Interviewer: What is the target, and where does the binder sit?

Designer: It is a Toprim domain-containing protein from Bacillales, possibly just one domain of it. The binder, a nanobody, sits mainly against helices and loops toward its C-terminal end. All structures and outcomes here come from a prediction model, and real binding may differ.

Interviewer: The target sequence is: MEFRRVLIVEGASDRQRLQKVLAEQVEIICTNGTVSPYRIEEMLMPYEDCELFVFFDADESGEKIRTLFKRAYPEAIHLYTERVYKQVETTPYRVLASILLAENFEIHPEFLL

The starting nanobody is: EVQLVESGGGLVQPGGSLTLSCAASGFTFSSFVMAWYRQAPGKKRELVAGISPGGVTVYMDSVKGRFTISRDNAKNSVYLQMNSLRAEDTAVYYCAADSARGRGGYELTEYWGQGTLVTVSS

Co-folded model of the target and the binder:
Amino acid sequence: MEFRRVLIVEGASDRQRLQKVLAEQVEIICTNGTVSPYRIEEMLMPYEDCELFVFFDADESGEKIRTLFKRAYPEAIHLYTERVYKQVETTPYRVLASILLAENFEIHPEFLL
Amino acid sequence: EVQLVESGGGLVQPGGSLTLSCAASGFTFSSFVMAWYRQAPGKKRELVAGISPGGVTVYMDSVKGRFTISRDNAKNSVYLQMNSLRAEDTAVYYCAADSARGRGGYELTEYWGQGTLVTVSS
């Protein structure tokens, strides 16, 4: 009932990295390479009333998945790492913390150093 | 252009209180994460407190319960209320702004003020 926000990432490594920075419980869903609109819709059906945040890699694979989300879930909020870091998994913790805090997620302050 | 101007630093006795202010201009203040950092002589700059556009706050453990960060988006200002001050709080305090740029693409922006000195001494 109180679950309002869902993060969507490409894989478990991305989820694990974000979980380390977050100081609150947030549902994080992995697409695991799925680019099928049907399977994405099926995966997200339980979360139809949630605010969706998509956080994919800065590469061609990530952009393909973003295109599907822009079409199917136009209200979803798209978060970006910097191109120099390429992947969410390889983004410095300080950068992840800044991005998440800017969207009003609670984060562990030690990652803002 | 972009300016962050701190004020309110000074000399205060242990146990005393002080309010720091930071006036911002040249950017869309309401969409930025704002923070206070401090640097004591011989130490690295450290985060003191941060506040998101929507008012989510973070504090280092050493200041939790004693310091309060707040923002006034109408005045483009961020504040640090410092209570129960200790000698170890002596430092130059810096206002900082980070862009809320995760939505806007692949860039981050960071701005810094010049600092204001806080001395806690008998």

Numbering runs sequentially along each chain, not by an antibody scheme, and every edit is in the binder. Does the first trial, Gly102→Arg with Arg103→Tyr, outperform the start?

Designer: No, they are predicted to perform alike, so the start remains the working design. In CDR3, Arg103 originally lies against target Ile77 and forms a salt bridge with target Glu103. The new Arg102 takes over both roles, giving up glycine's backbone hydrogen bond to target Tyr80, while Tyr103 finds no lasting partner. The charge seems simply to move next door.

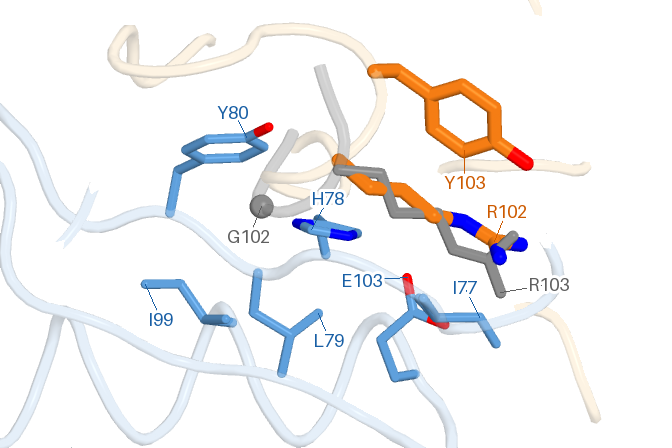
Gly102→Arg and Arg103→Tyr, with old side chains gray, new ones orange, and target residues including Ile77, Tyr80 and Glu103 blue. Dashes in these pictures mark polar contacts in a single prediction; some don't hold up in repeat predictions, and the text doesn't count them.

Interviewer: Is Val33→Gln with Gly55→Ala an improvement?

Designer: No, a large predicted regression, with no reliable placement on the target. Val33 in CDR1 rests against target Leu101 and Ala102, a hydrophobic patch that may suit polar glutamine poorly. Gly55 in CDR2 only grazes target Asn104 but could matter for loop shape, so either edit may be responsible.

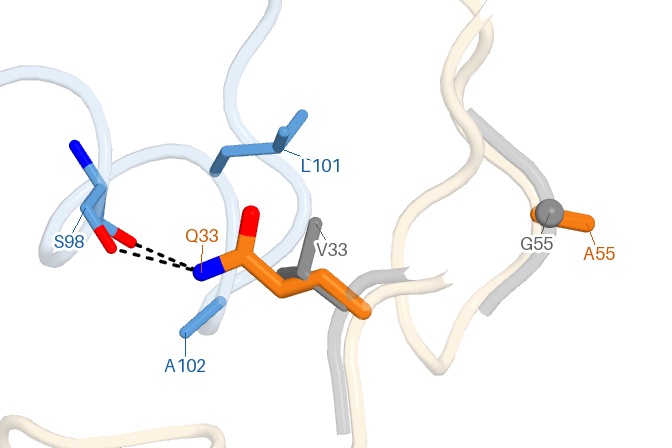
Val33→Gln and Gly55→Ala, with target Ser98, Leu101 and Ala102.

Interviewer: Should I prioritize Arg103→Phe with Tyr106→His?

Designer: There is no particular reason to, as predicted binding is about unchanged. Phe103 lets go of the target, but binder Arg101 picks up the salt bridge to target Glu103. Tyr106 in CDR3 contacts target Ala58, Tyr80, Glu82 and Arg83 and hydrogen-bonds to Glu63, whereas histidine only brushes Glu82. Those tyrosine contacts appear dispensable.

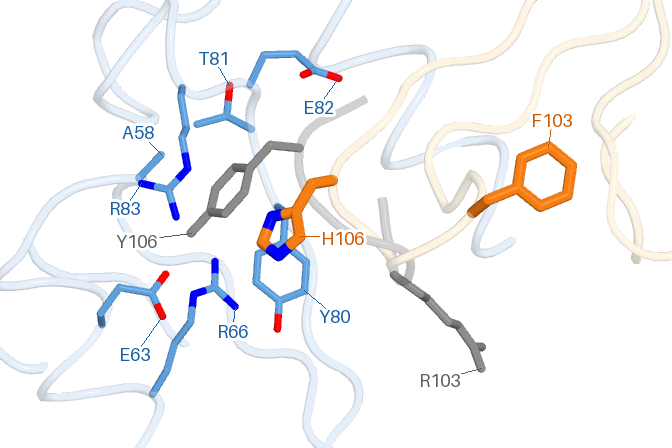
Tyr106→His and Arg103→Phe, with target Glu63, Tyr80, Glu82 and Arg83.

Interviewer: Would Arg103→Val alone make it bind any differently?

Designer: No, essentially no differently in the model. Valine makes no stable contact, and binder Gly102 loses its backbone bond to target Tyr80. Binder Arg101 again pairs with target Glu103, which probably compensates.

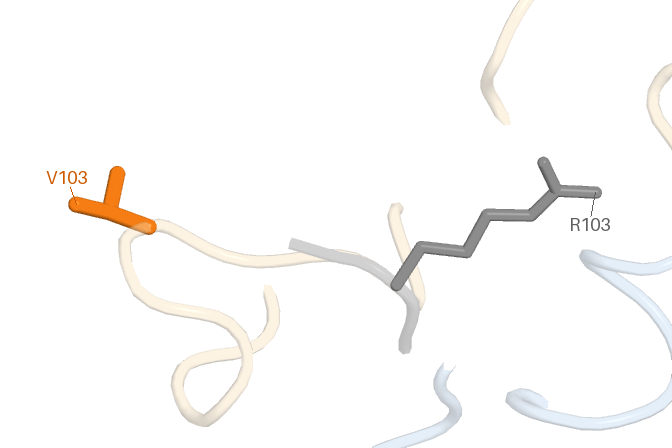
Arg103→Val, with the old binder laid onto the new pose and no target residue close enough to draw.

Interviewer: Does Tyr59→Trp with Arg103→Lys outperform the working design?

Designer: No, they are expected to perform alike. Either ring at CDR2 position 59 only skims target Pro109. Lysine keeps the charge but not arginine's contacts, leaving target Glu103 to binder Arg101, while binder Ala100 settles against target Ile99. CDR3 seems to have several comparable arrangements.

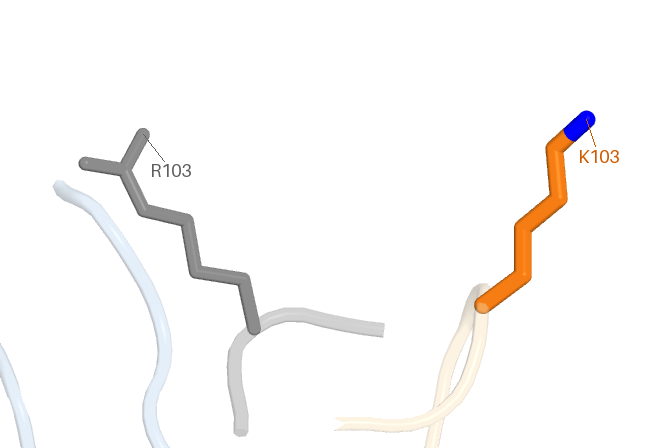
Arg103→Lys, with the old binder laid onto the new pose and no target residue near enough to show.

Interviewer: Does Val56→Thr with Val58→Tyr improve binding?

Designer: No, predicted binding falls sharply, and the complex becomes uncertain. In CDR2, Val56 lies against target Leu101, Asn104 and Glu106, and Val58 against target Ile107. Threonine adds polarity and tyrosine adds bulk. Either could disturb that fit, and this trial cannot separate them.

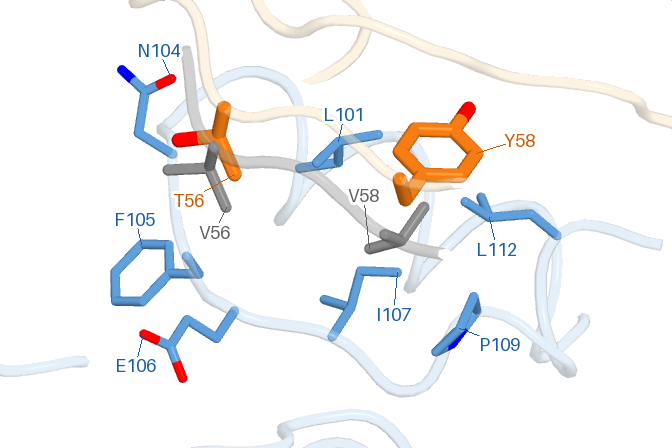
Val58→Tyr and Val56→Thr, with target Leu101, Asn104, Glu106 and Ile107.

Interviewer: Should I prioritize Ser52→Asn with Gly54→Ser?

Designer: No, deprioritize it. Expected binding drops steeply, with no dependable pose. Both original CDR2 residues hydrogen-bond to target Asn104, Gly54 through its backbone, and Ser52 also touches target Leu101. Larger side chains may upset this close approach, even ones able to form hydrogen bonds.

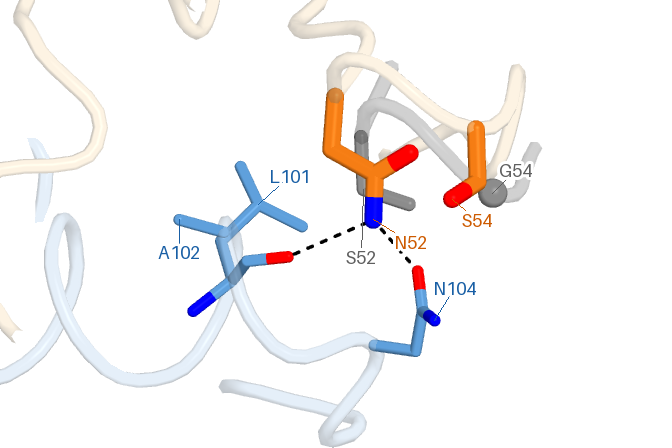
Ser52→Asn and Gly54→Ser, with target Leu101, Ala102 and Asn104.

Interviewer: Would Gly102→Arg with Tyr106→Phe change binding?

Designer: No, the prediction is essentially the same. Arg102 keeps the backbone bond to target Tyr80, adds a salt bridge to target Glu82 and leans on target Ile99. Phe106 holds none of tyrosine's contacts, and binder Leu108 leaves target Glu82. The gains and losses may cancel, or may each matter little.

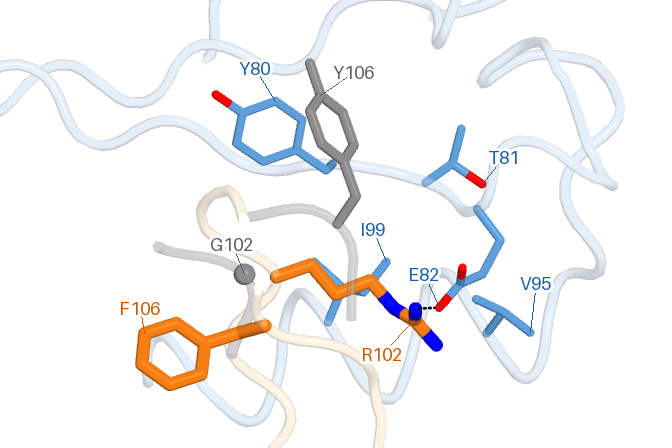
Tyr106→Phe and Gly102→Arg, with the old binder laid onto the new pose beside target Tyr80, Glu82 and Ile99.

Interviewer: Does Ser52→Ile outperform the working design?

Designer: No, it is predicted to underperform badly, and the model cannot place it with confidence. Isoleucine removes the hydroxyl available to target Asn104 and puts a branched group in its place. Lost hydrogen bonding, crowding or both could explain the fall.

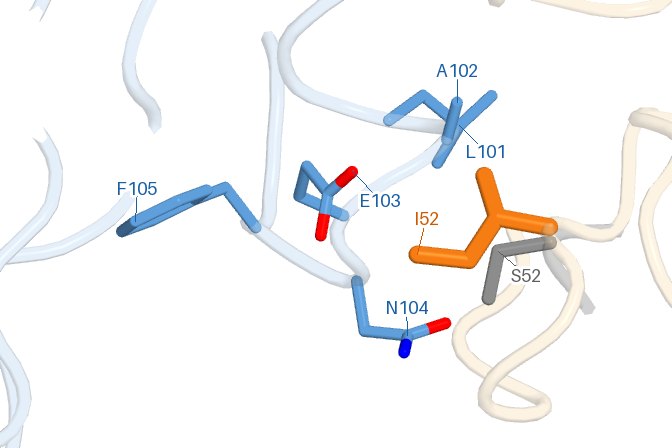
Ser52→Ile, laid onto the earlier design's pose beside target Leu101, Ala102 and Asn104.

Interviewer: Is Val58→Gln an improvement?

Designer: No, it is a large computed regression, leaving no trustworthy pose. Valine offers target Ile107 a compact hydrophobic surface. Glutamine's polar amide is probably costly to bury there.

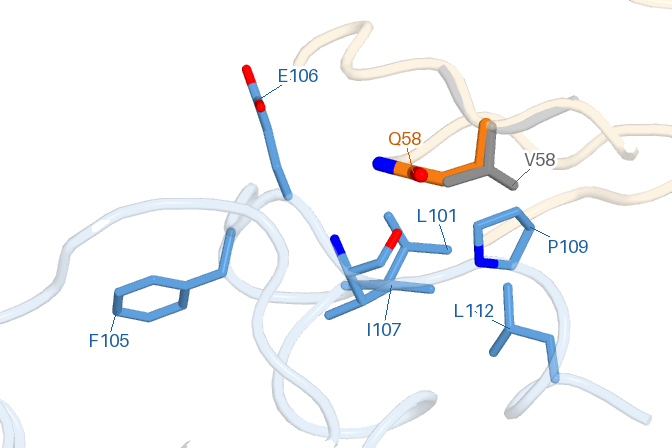
Val58→Gln, with target Leu101, Ile107, Pro109 and Leu112.

Interviewer: Does Gly54→His with Val56→Phe deserve priority?

Designer: No, predicted binding falls. Phe56 keeps valine's target partners, but His54 loses the backbone bond to target Asn104. Binder Ser52 also sits less snugly against that asparagine, and binder Val58 leaves target Ile107. New contacts, including binder Met60 against target Pro109, apparently do not make up for the loosened CDR2.

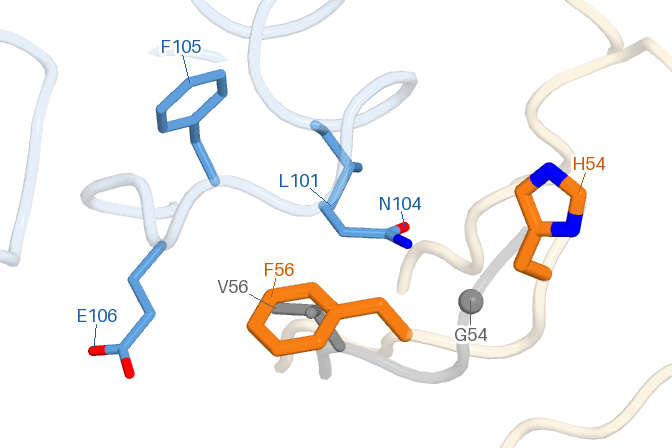
Val56→Phe and Gly54→His, with target Leu101, Asn104 and Glu106.

Interviewer: Would Ser52→Leu with Tyr59→Trp bind any differently?

Designer: Yes, far more weakly by prediction, with no settled placement. Trp59 is tolerated in an earlier pairing, so suspicion falls on leucine, whose side chain cannot hydrogen-bond to target Asn104. Asparagine, isoleucine and leucine are all larger than serine, suggesting that binder position 52 has little room.

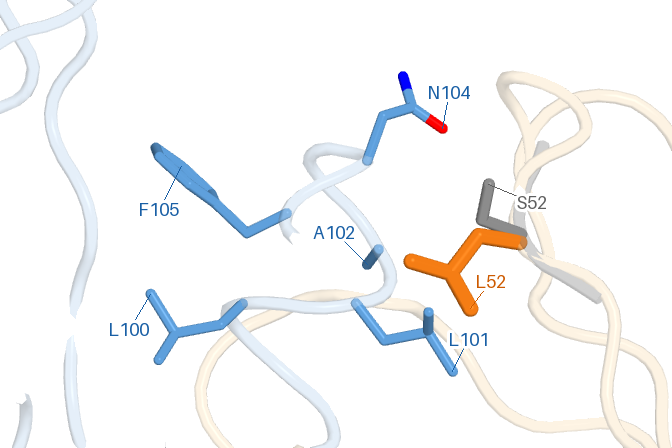
Ser52→Leu, laid onto the earlier design's pose beside target Leu101, Ala102 and Asn104.

Interviewer: Does Tyr106→Gly outperform the working design?

Designer: Yes, it is predicted to outperform it, and becomes the working design. Glycine gives up tyrosine's broad contacts and its hydrogen bond to target Glu63. Binder Arg101 now forms a salt bridge with target Glu82, which binder Leu108 no longer rests against. The histidine and phenylalanine variants also shed tyrosine's contacts, without a gain, so glycine's flexibility may be what helps CDR3 settle.

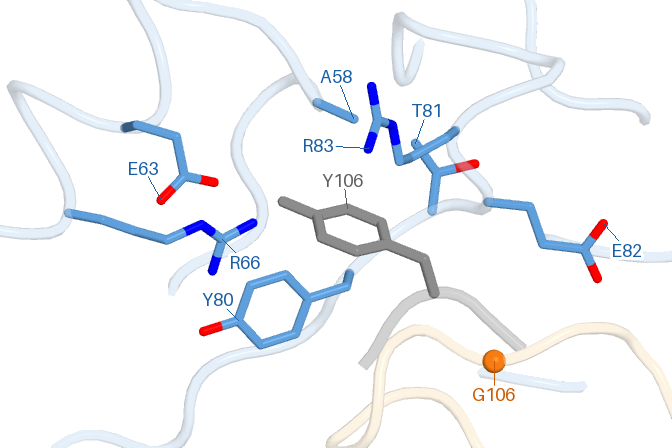
Tyr106→Gly, with target Glu63, Tyr80, Glu82 and Arg83.

Interviewer: Does Tyr59→Trp with Glu110→Asp improve on that?

Designer: No, modelled binding is neither better nor worse, so neither edit stays. Trp59 remains at the fringe of target Pro109. In CDR3, the shorter aspartate loses glutamate's salt bridge to target Arg94, while binder Val58 gains contact with target Leu101. That bridge does not look essential.

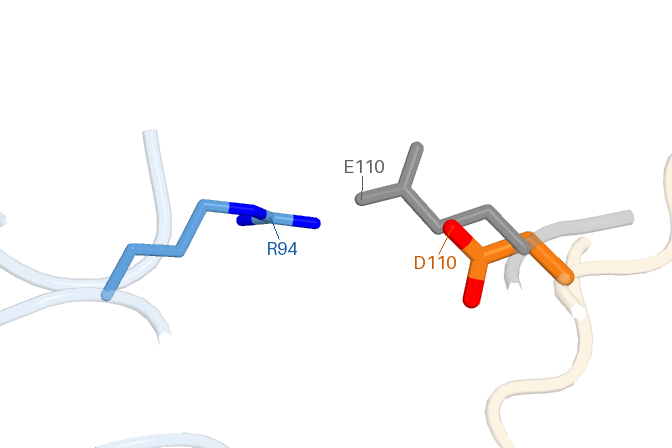
Glu110→Asp, with target Arg94.

Interviewer: Should I prioritize Val58→Tyr with Gly102→Arg?

Designer: No, expected binding falls a long way. Tyr58 trades target Ile107 for Leu101, Pro109 and Leu112, and Arg102 loses the backbone bond to target Tyr80. Binder framework residue Tyr37 also loses its hydrogen bond to target Leu112, and binder Val56 leaves target Leu101. Since Arg102 is tolerated in earlier pairings, the bulky ring is the likelier cause.

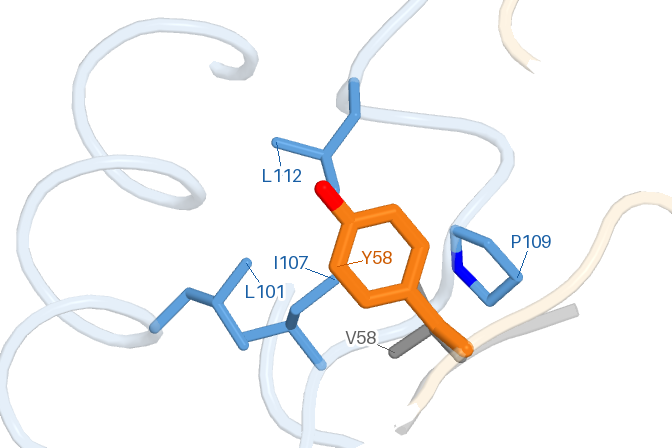
Val58→Tyr, with target Leu101, Ile107, Pro109 and Leu112.

Interviewer: Would Val33→Ile with Arg101→Gly bind any differently?

Designer: Yes, more strongly in the prediction, and both edits join the working design. Ile33 keeps target Leu101 and Ala102 and also reaches target Ser98. Gly101 gives up the salt bridge to target Glu82, but binder Asp98 gains one with target Arg94, and binder Val58 meets target Pro109. Fuller hydrophobic packing and a freer CDR3 are both plausible contributors.

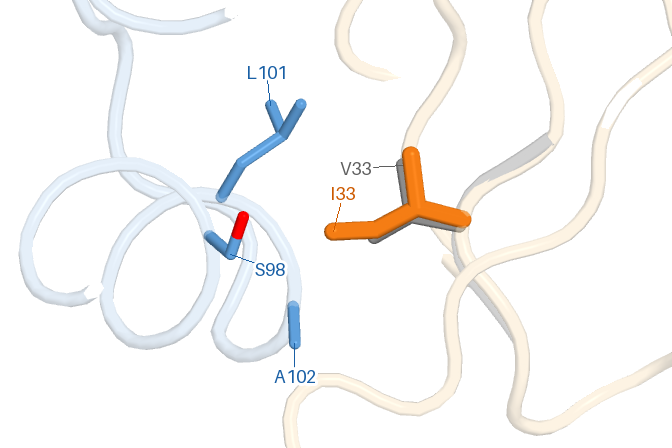
Val33→Ile, with target Ser98, Leu101 and Ala102.

Interviewer: Does Asp98→Ile with Gly104→Thr outperform that design?

Designer: Yes, it is computed to bind better, and both CDR3 edits carry forward. Aspartate's salt bridge to target Arg94 and hydrogen bond to target Ser98 give way to glancing contacts, and Thr104 only brushes target Tyr80. Binder Ala100 does come against target Ile99, but the contacts do not clearly explain the gain.

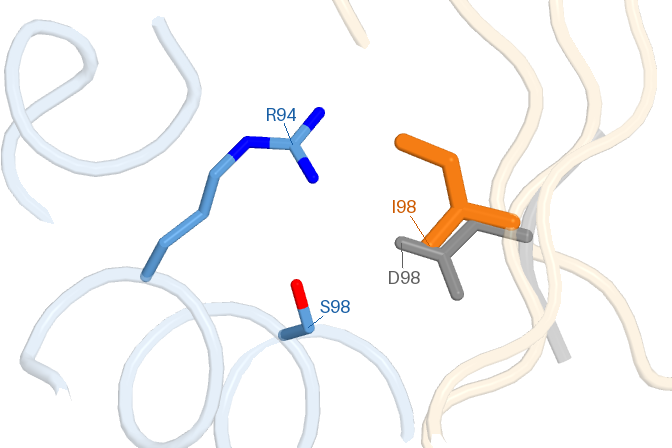
Asp98→Ile, with target Arg94 and Ser98.

Interviewer: Is Val58→Met with Thr104→Trp an improvement?

Designer: No, predicted binding is about level, so the working design stands. Flexible, nonpolar methionine keeps target Ile107 and Pro109 and adds target Leu101 and Leu112. However, binder Val56 and Leu47 respectively lose those same leucines, so packing seems merely redistributed. Trp104, like threonine, hardly reaches target Tyr80.

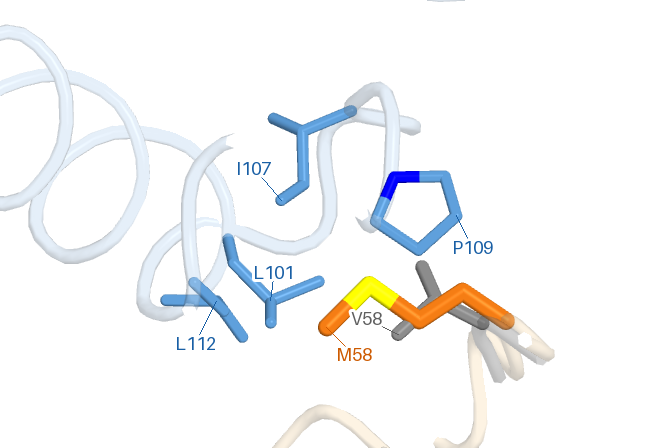
Val58→Met, with target Leu101, Ile107, Pro109 and Leu112.

Interviewer: Which design is best overall?

Designer: The one carrying Val33→Ile, Asp98→Ile, Arg101→Gly, Gly104→Thr and Tyr106→Gly. It is predicted to bind far better than the start, with a confidently modelled interface.

Its sequence is: EVQLVESGGGLVQPGGSLTLSCAASGFTFSSFIMAWYRQAPGKKRELVAGISPGGVTVYMDSVKGRFTISRDNAKNSVYLQMNSLRAEDTAVYYCAAISAGGRTGGELTEYWGQGTLVTVSS

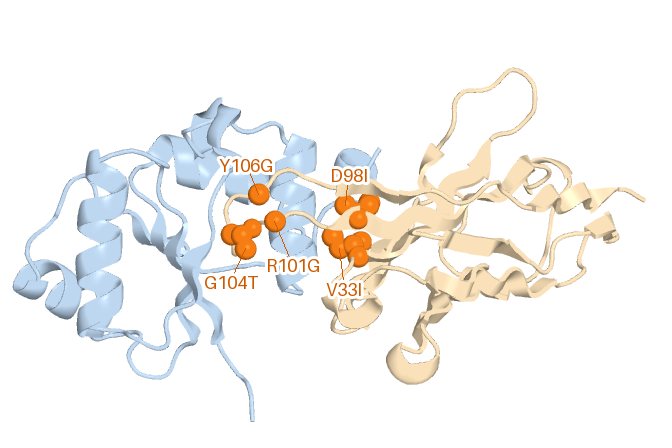
The whole final complex, with the target pale blue, the binder pale orange and side chains that differ from the start as orange spheres.

Interviewer: What does this target want from a binder?

Designer: The predictions favor a close, largely hydrophobic fit around target Leu101, Ala102, Ile107 and Pro109, with hydrogen bonds to target Asn104. On the binder, that means an aliphatic residue such as isoleucine at 33, small Ser52 and Gly54, and nonpolar side chains at 56 and 58. Valine serves at both, and methionine appears tolerated at 58. Framework Tyr37 and Leu47 support this patch by holding target Leu112.

CDR3 has more latitude. In the best design, its Gly102 bonds to target Tyr80, its Arg103 to target Glu103 and its Glu110 to target Arg94, yet each link can be lost or replaced without an evident predicted cost. The model favors glycine at binder 106, and Ile98, Gly101 and Thr104 in the combinations tried.

The predictions argue against enlarging binder Ser52 or putting glutamine or tyrosine at 58. With less certainty, because the edits come in pairs, they also disfavor glutamine at 33 and replacing the glycines at 54 and 55.